# Designing a minibinder for a RecO domain protein

The target is the DNA replication/recombination mediator RecO N-terminal domain-containing protein from Alphaproteobacteria.

Target sequence: MKVIDDGFYLGSKKYGESSFISFILSRKNGLIKGFTRLSKKERNNFSTLDKVTFAWNSKNTESLGYLKMDLHEISKKNESSFILELIKASTSELCLKCLPFWQKNIEIFNDIEILFDLKKIQHQDILVRYVWWEILFLKNLGYGLNLDNCAVSGATQDICFISPKTGNAVSFKVGKKYERKLFKIPKCFKTENNKADLTDCIEGLNITGFFLKKNFEKKYSNFIFRNELIKKLKKI

Starting minibinder sequence: MSSDKNLSPKEYLFLLQIRNPGAYPDEEDENGAILSFAREMIDTKNPKVKEGLKEYLKEIIEETGDEDFKEVLKKI

The two are predicted to dock like this:
């Protein structure tokens, strides 16, 4: 069985001296992995979230398979910021830890393409876009936040809080006496024309991080690059 | 978020980890994966990598007290 597609290179783990297991988010096939041989020179060609074309060969999808990948487009890494590199690493980490293998999710794939569209990034804060990518990531996996109305009263105005238990919004009137037990909705969750500041985006990532951890993190695993992104943001 | 070309040694090490196949943590033991990466980099001749590795290991040792990381730091 042979699969040919394009995708995002997510990373590799060692499997021997020059042998690796490489991971790709395939456009048509979802998260995949395969055996790759990478020379010392070839190892320096691939970075997290590089676009690739690939061929995967195996008897079936239950086997590891043999993966050959080529860069689709060379990234200009010398012009990239460290924050942007951490966002790429965090995006890859979330995909690897949260996505099932061989399950197509075109919405997540397209949302990654939009997030890193450099033409659109020139005039917009990548951090606000990344907060929204995590919101959409949760939604596309069935753990979306419900921010449109109060889950208790049905009110559409003065939506101020999010329940950590449910991910549902709560109005000010209903939630005020419980506000110590609720998240306060940050400005970055209110889209378009919202110029959320750095502190507001960090609050947004604390909320999405809570639901990511609640729904996907195993007992002994952590979001290493996501944590480093937040640490870097707090030091600005 | 402007481009930043003047990375600290620790930031440079994280960038190498992001860009180095086989450095990505895949195991439930995240400290074990980090330790394996640090052991591969002990013999680096690049002063930025060496300084960044020392800084990274000191932070992990402060947070965990792990003796295996202390051993690696001594060899750098």
């Amino acid at each position: 069985m042979k699969v040919i597609d394009d995708g995002f290179y997510l990373g590799s783990k060692k499997y021997g001296e020059s042998s690796f297991i490489s991971f790709i988010l395939s456009r048509k096939n979802g998260l995949i992995k395969g055996f790759t041989r990478l020379s010392k020179k070839e190892r320096n060609n691939f970075s997290t979230l590089d676009k690739v074309t690939f061929a995967w060969n195996s008897k079936n999808t239950e086997s590891l398979g043999y993966l050959k990948m080529d860069l689709h487009e060379i990234s200009k890494k010398n012009e990239s910021s460290f924050i942007l590199e951490l966002i790429k690493a965090s995006t890859s980490e979330l995909c690897l830890k949260c996505l099932p293998f061989w399950q197509k999710n075109i919405e997540i794939f397209n949302d990654i393409e939009i997030l890193f569209d450099l033409k659109k990034i020139q005039h917009q804060d990548i951090l606000v876009r990344y907060v929204w990518w995590e919101i959409l990531f949760l939604k596309n996996l069935g753990y979306g936040l419900n921010l449109d109305n109060c889950a208790v009263s049905g009110a559409t105005q003065d939506i101020c809080f999010i329940s950590p238990k449910t991910g549902n919004a709560v109005s000010f009137k209903v939630g005020k006496k419980y506000e110590r037990k609720l998240f306060k909705i940050p400005k970055c969750f209110k889209t378009e024309n919202n110029k959320a500041d750095l502190t507001d985006c960090i609050e947004g990532l604390n909320i999405t991080g809570f639901f990511l951890k609640k729904n996907f993190e195993k007992k002994y695993s952590n979001f290493i690059f996501r944590n480093e992104l937040i640490k870097k943001l707090k030091k600005i | 978020m402007s481009s930043d070309k003047n990375l600290s040694p620790k930031e440079y090490l994280f960038l190498l980890q992001i860009r180095n196949p086989g450095a990505y943590p895949d195991e439930e033991d995240e400290n074990g994966a980090i330790l394996s990466f640090a052991r591969e980099m002990i013999d680096t001749k690049n002063p930025k990598v060496k300084e960044g590795l020392k800084e990274y290991l000191k932070e992990i040792i402060e947070e965990t007290g792990d003796e295996d990381f202390k051993e690696v730091l001594k060899k750098i």

All structures here are models, and every effect on binding is computed from them rather than measured.

## The binder's first helix and its surroundings

What does Q17F do in the binder's first helix? It is predicted to strengthen binding. The starting design cannot be placed reliably on the target, whereas this candidate docks with F17 against target F225. Replacing a polar amide with an aromatic ring plausibly supplies a hydrophobic anchor. Q17F becomes the baseline.

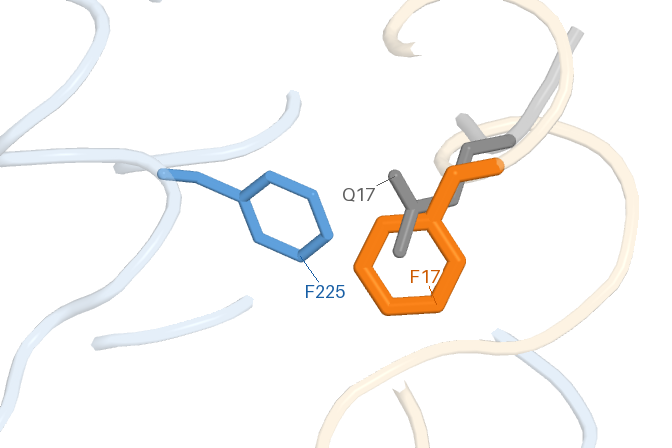
Q17F beside target F225, with the old side chain in gray, the new one in orange and the target residue in blue. Throughout, dashed lines are the polar contacts of just the one model drawn; only those that persist from model to model count as bonds in the text.

Does reversing a charge in the fourth helix, with K48E, matter? The modelled interaction is about as strong as before. Neither lysine nor glutamate makes a lasting contact here, which may explain the tolerance. Elsewhere, binder S3 gains a hydrogen bond to the backbone of target S80 and binder L15 meets target F82, but the baseline stays.

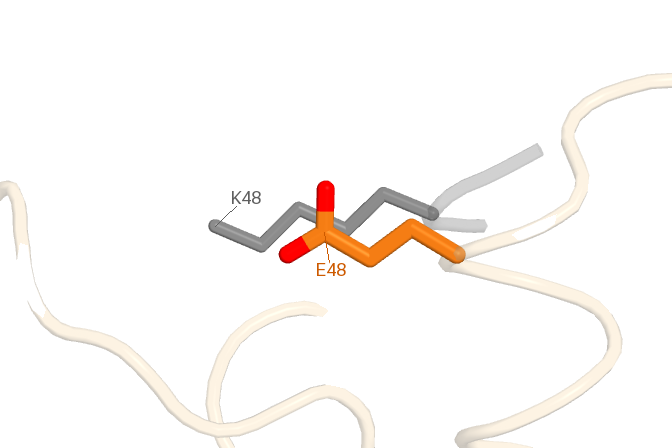
K48E, with no target residue near enough to be drawn.

How does R19Y/P25Y fare? The calculation has no real preference. Binder R19 hydrogen-bonds to target S47 and, through its backbone, R43; its replacement instead rests on target E85 and hydrogen-bonds to it. In the second helix, Y25 reaches target L96, K97 and Y220, with a hydrogen bond to Y220, where proline had no stable partner. Binder I18 also gains target E85, while binder F14 loses target L86. Gains and losses may cancel, and neither substitution is kept.

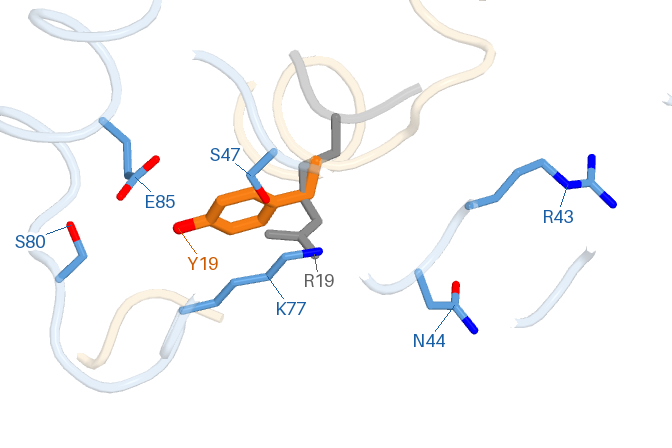
R19Y among target R43, N44, S47, K77, S80 and E85.

What follows from S2Y/E40Q? Predicted binding is essentially unchanged. Binder loop residue S2 only grazes target S80, while tyrosine lies against target I83, D125 and I236 and hydrogen-bonds to D125. In the third helix, neutral Q40 gives up the salt bridge from E40 to target K14. The binder shifts, bringing its D4 and L15 onto target F82 and breaking its R19 backbone bond to target R43. This looks like an even trade, and the baseline stands.

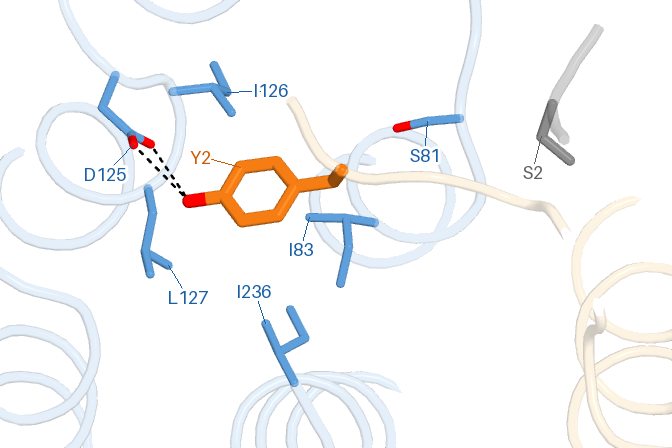
S2Y near target S81, I83, D125, I126, L127 and I236, with the old binder laid onto the new pose.

What happens with F14V/P25Y? This candidate is predicted to bind more tightly. In the first helix, bulky F14 contacts target L86, I224, F225 and E228; the smaller valine keeps E228 and picks up F82, which binder L15 also joins. Y25 fills a previously unengaged position, now lying against target K13, F23 and L96. A smaller side chain may let the helix settle while the tyrosine extends the interface, but neither substitution is tested alone. Both enter the baseline.

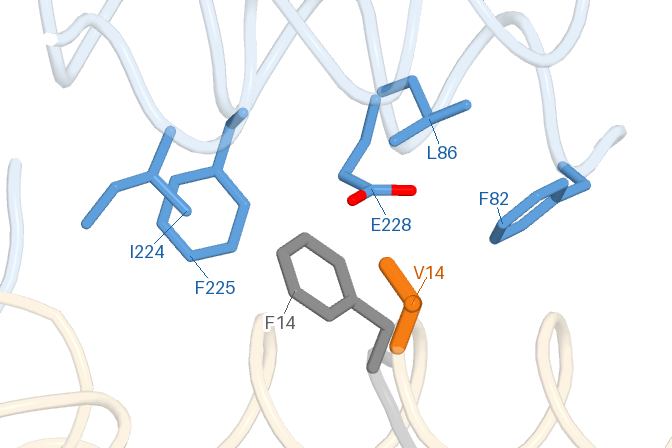
F14V with target F82, L86, I224, F225 and E228.

## The binder's loops and later helices

How does the binder respond to the loop substitutions M1I/G22S? The modelled interaction gets far weaker. In the baseline, M1 has no persistent contact and G22 just brushes target S12 and K14; after the change, the binder has no dependable placement. Glycine may permit a backbone shape or close approach that serine does not, but that is conjecture, and M1I cannot be excluded as the cause. Both are discarded.

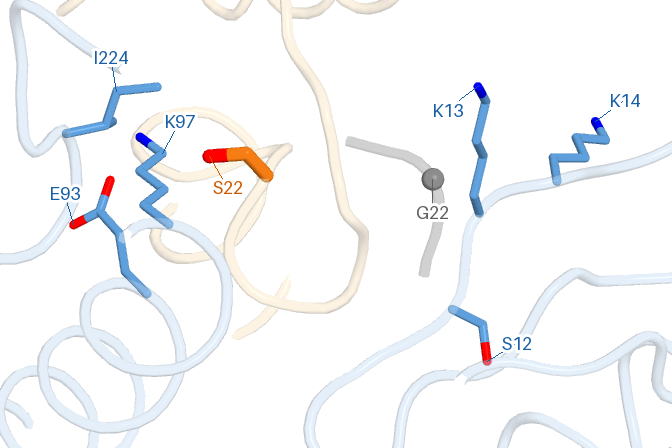
G22S laid onto the earlier design's pose, with target S12, K13, K14, E93, K97 and I224.

What does adding a hydroxyl to the third helix, through A33S, do? The candidate is level with the baseline by the score. Neither side chain engages the target consistently, so the hydroxyl probably has little to offer. Binder M1 gains a contact with target I83, but the substitution is not retained.

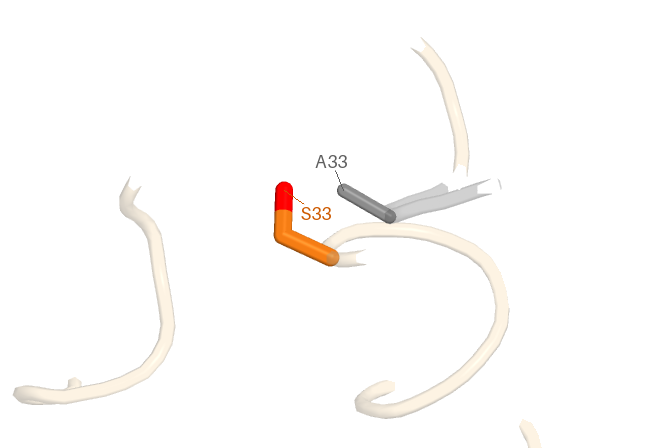
A33S, with no target residue within drawing range.

And E40S, in the same helix? It makes no appreciable difference to predicted binding. In this baseline E40 only skims target K14, so little seems to be lost when serine drops that contact. Binder E30 newly meets target N222, and the baseline remains.

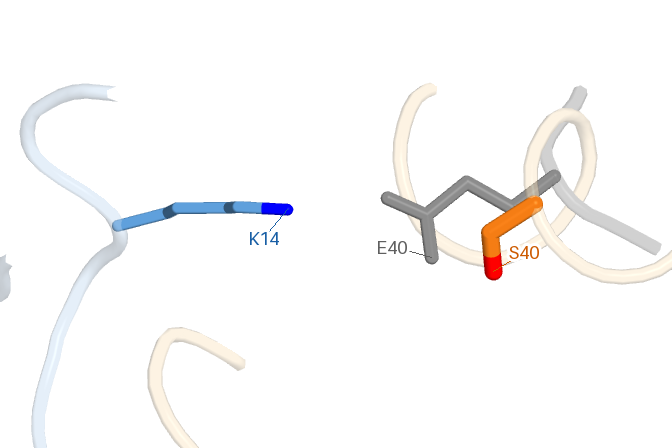
E40S beside target K14.

What is the effect of E59A in the fourth helix? It is predicted to weaken binding. Binder E59 forms a salt bridge with target K231, although it also sits near the like-charged target E228. Alanine removes both interactions. The bridge from binder K10 to target E228 disappears too, as do the contacts of binder P21 with target F20 and binder Y24 with target F225. The glutamate's attraction apparently outweighs its repulsion, and E59 stays.

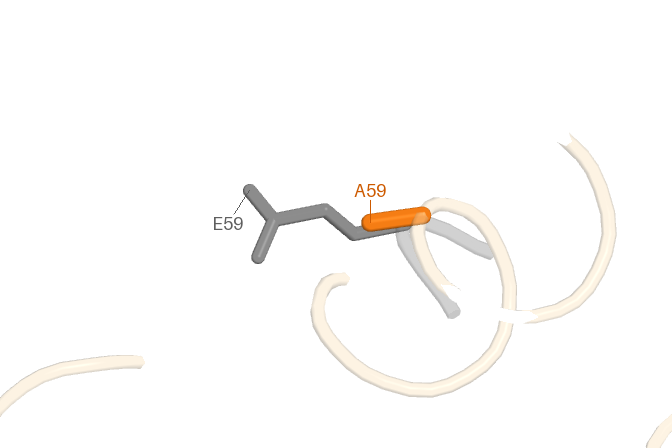
E59A, with the old binder laid onto the new pose and no target residue close enough to be drawn.

How does E59D, which keeps the charge on a shorter side chain, compare with the baseline? It is also disfavored by the calculation. Aspartate does not maintain the bridge to target K231, the pose moves, and binder K10 and P21 again lose target E228 and F20, respectively. Together, the two variants suggest that this position needs glutamate's reach as well as its charge. The baseline is kept.

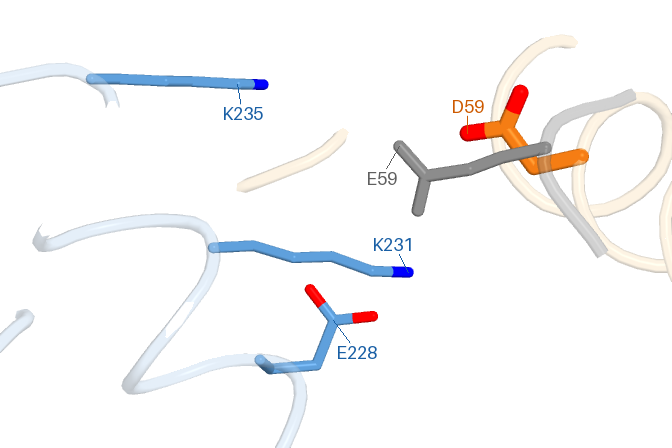
E59D with target E228, K231 and K235.

## From the binder's first helix through its second

What comes of K10R/R19Y? The predicted strength hardly moves. Arginine at binder position 10 preserves the salt bridge with target E228 but lies near the positive target K231 and K235. Y19 replaces a salt bridge to target E85 with packing against that residue. As the pose shifts, binder E59 moves away from target E228. One repulsion may simply replace another, and the pair is not adopted.

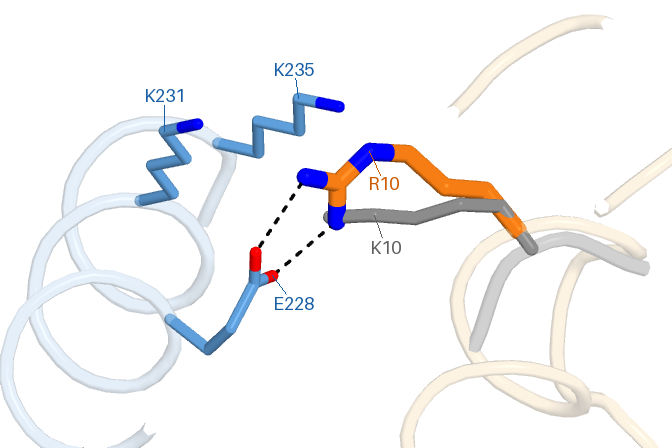
K10R with target E228, K231 and K235.

What does the loop substitution G22H do? The calculation rates it about equal to the baseline, which is retained. Glycine's faint contacts with target S12 and K14 become faint histidine contacts with target S12 and K13. Since a much larger residue is tolerated, a strict need for glycine is unlikely to explain the M1I/G22S result.

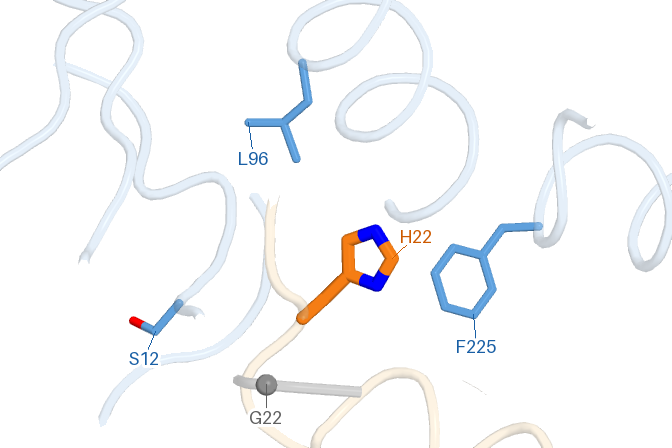
G22H with target S12, L96 and F225, the old binder laid onto the new pose.

How does N20Y, in the same loop, fare? It is superior by the score. Asparagine only brushes target R43, and tyrosine only brushes target S12, so direct contacts do not explain the gain. The effect may be indirect: binder R19 trades its bridge to target E85 for hydrogen bonds to target S47 and the N44 backbone, and binder P21 meets target K13. Meanwhile, binder E11 and V14 lose their packing with target K232 and E228, respectively. N20Y is carried forward.

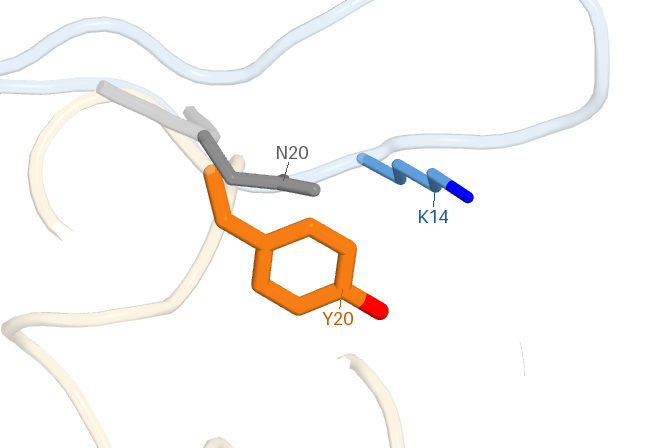
N20Y beside target K14.

What about A23E/E28Y, in the second helix and the following loop? The modelled interaction gets stronger. The substituted residues offer no clear reason: E23 loses alanine's contact with target F225, and Y28 merely grazes target Y220, where glutamate had no regular partner. Elsewhere, binder V14 regains target E228, binder F17 reaches target I224, and binder P21 forms a backbone-to-backbone hydrogen bond with target K14. Binder G22 loses a similar bond to target S12, and binder Y24 leaves target T48 and A89. Better seating of the first helix may be responsible, and both substitutions join the baseline without separate credit.

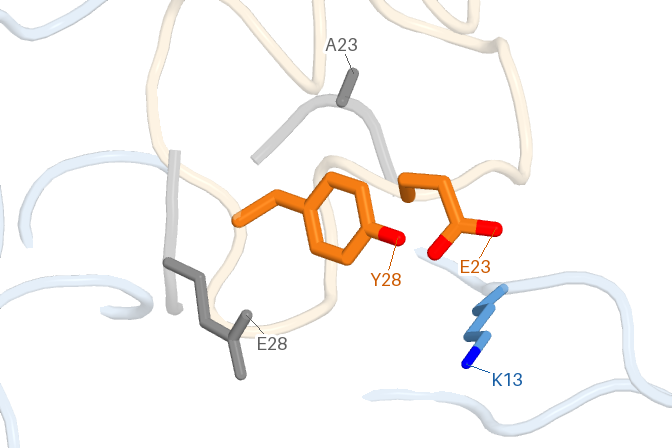
A23E/E28Y near target K13, with the old binder laid onto the new pose.

What does D26Y do in the second helix? It is favored by the calculation. Aspartate rests against target K13 and forms a salt bridge with it. Tyrosine gives up the charge but spreads across target G11, S12, K13, F23 and L96, hydrogen-bonding to the S12 backbone. A broad ring with a polar tip seems well suited to this mix of backbone and nonpolar surface. The pose adjusts: binder Y20 lies on target R43 and hydrogen-bonds to N44, while binder P21 leaves target K13, K14 and F20 for F225. D26Y is kept.

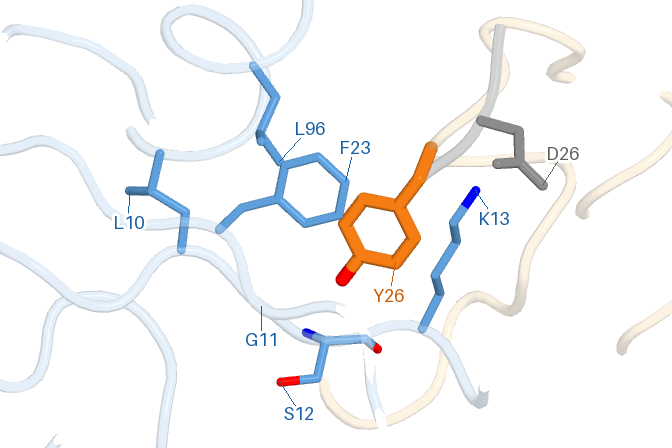
D26Y with target L10, G11, S12, K13, F23 and L96.

## The whole interface

The best design carries F14V/Q17F/N20Y/A23E/P25Y/D26Y/E28Y. It is predicted to bind far more tightly than the start, with a confidently modelled interface.

Its sequence: MSSDKNLSPKEYLVLLFIRYPGEYYYEYDENGAILSFAREMIDTKNPKVKEGLKEYLKEIIEETGDEDFKEVLKKI

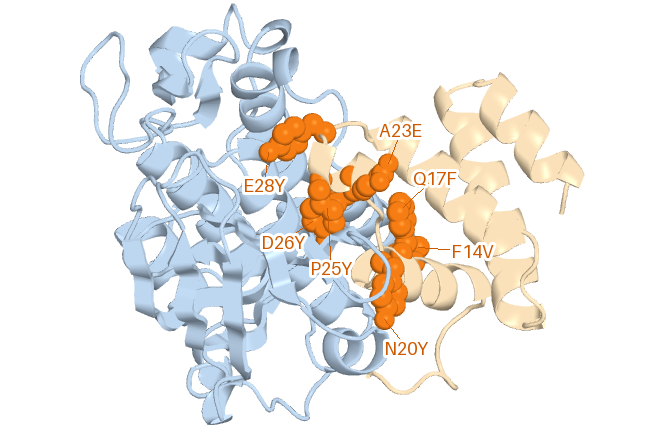
The final complex, with the target in pale blue, the binder in pale orange and side chains that differ from the start as orange spheres.

The predictions favor a hydrophobic face on the binder's first helix and adjoining loops. Binder L7, V14 and L15 gather around target F82, while binder I18, P21 and the aromatic F17 cover target F225.

They also favor tyrosines beside this core. Binder Y26 covers the target strand from G11 to K13 along with F23 and L96, and binder Y20 meets target R43 and N44; each is supported by a single substitution. Binder Y25, on target E93, K97, I224 and F225, and binder Y28, on target K97, K219 and Y220, are supported only as members of pairs.

Polar side chains complete the modelled interface. Binder K10 pairs with target E228, and binder glutamates 11, 27, 30 and 63 pair with target K232, K13, K97 and K231, respectively. Binder R19 hydrogen-bonds along target R43 to S47, though its replacement is tolerated in paired substitutions. At binder position 59, the calculation favors a full-length glutamate reaching target K231 and K235.

The predictions argue against shortening E59 to alanine or aspartate and against M1I/G22S, and they show no benefit from the substitutions tried at the peripheral binder positions 33, 40 and 48.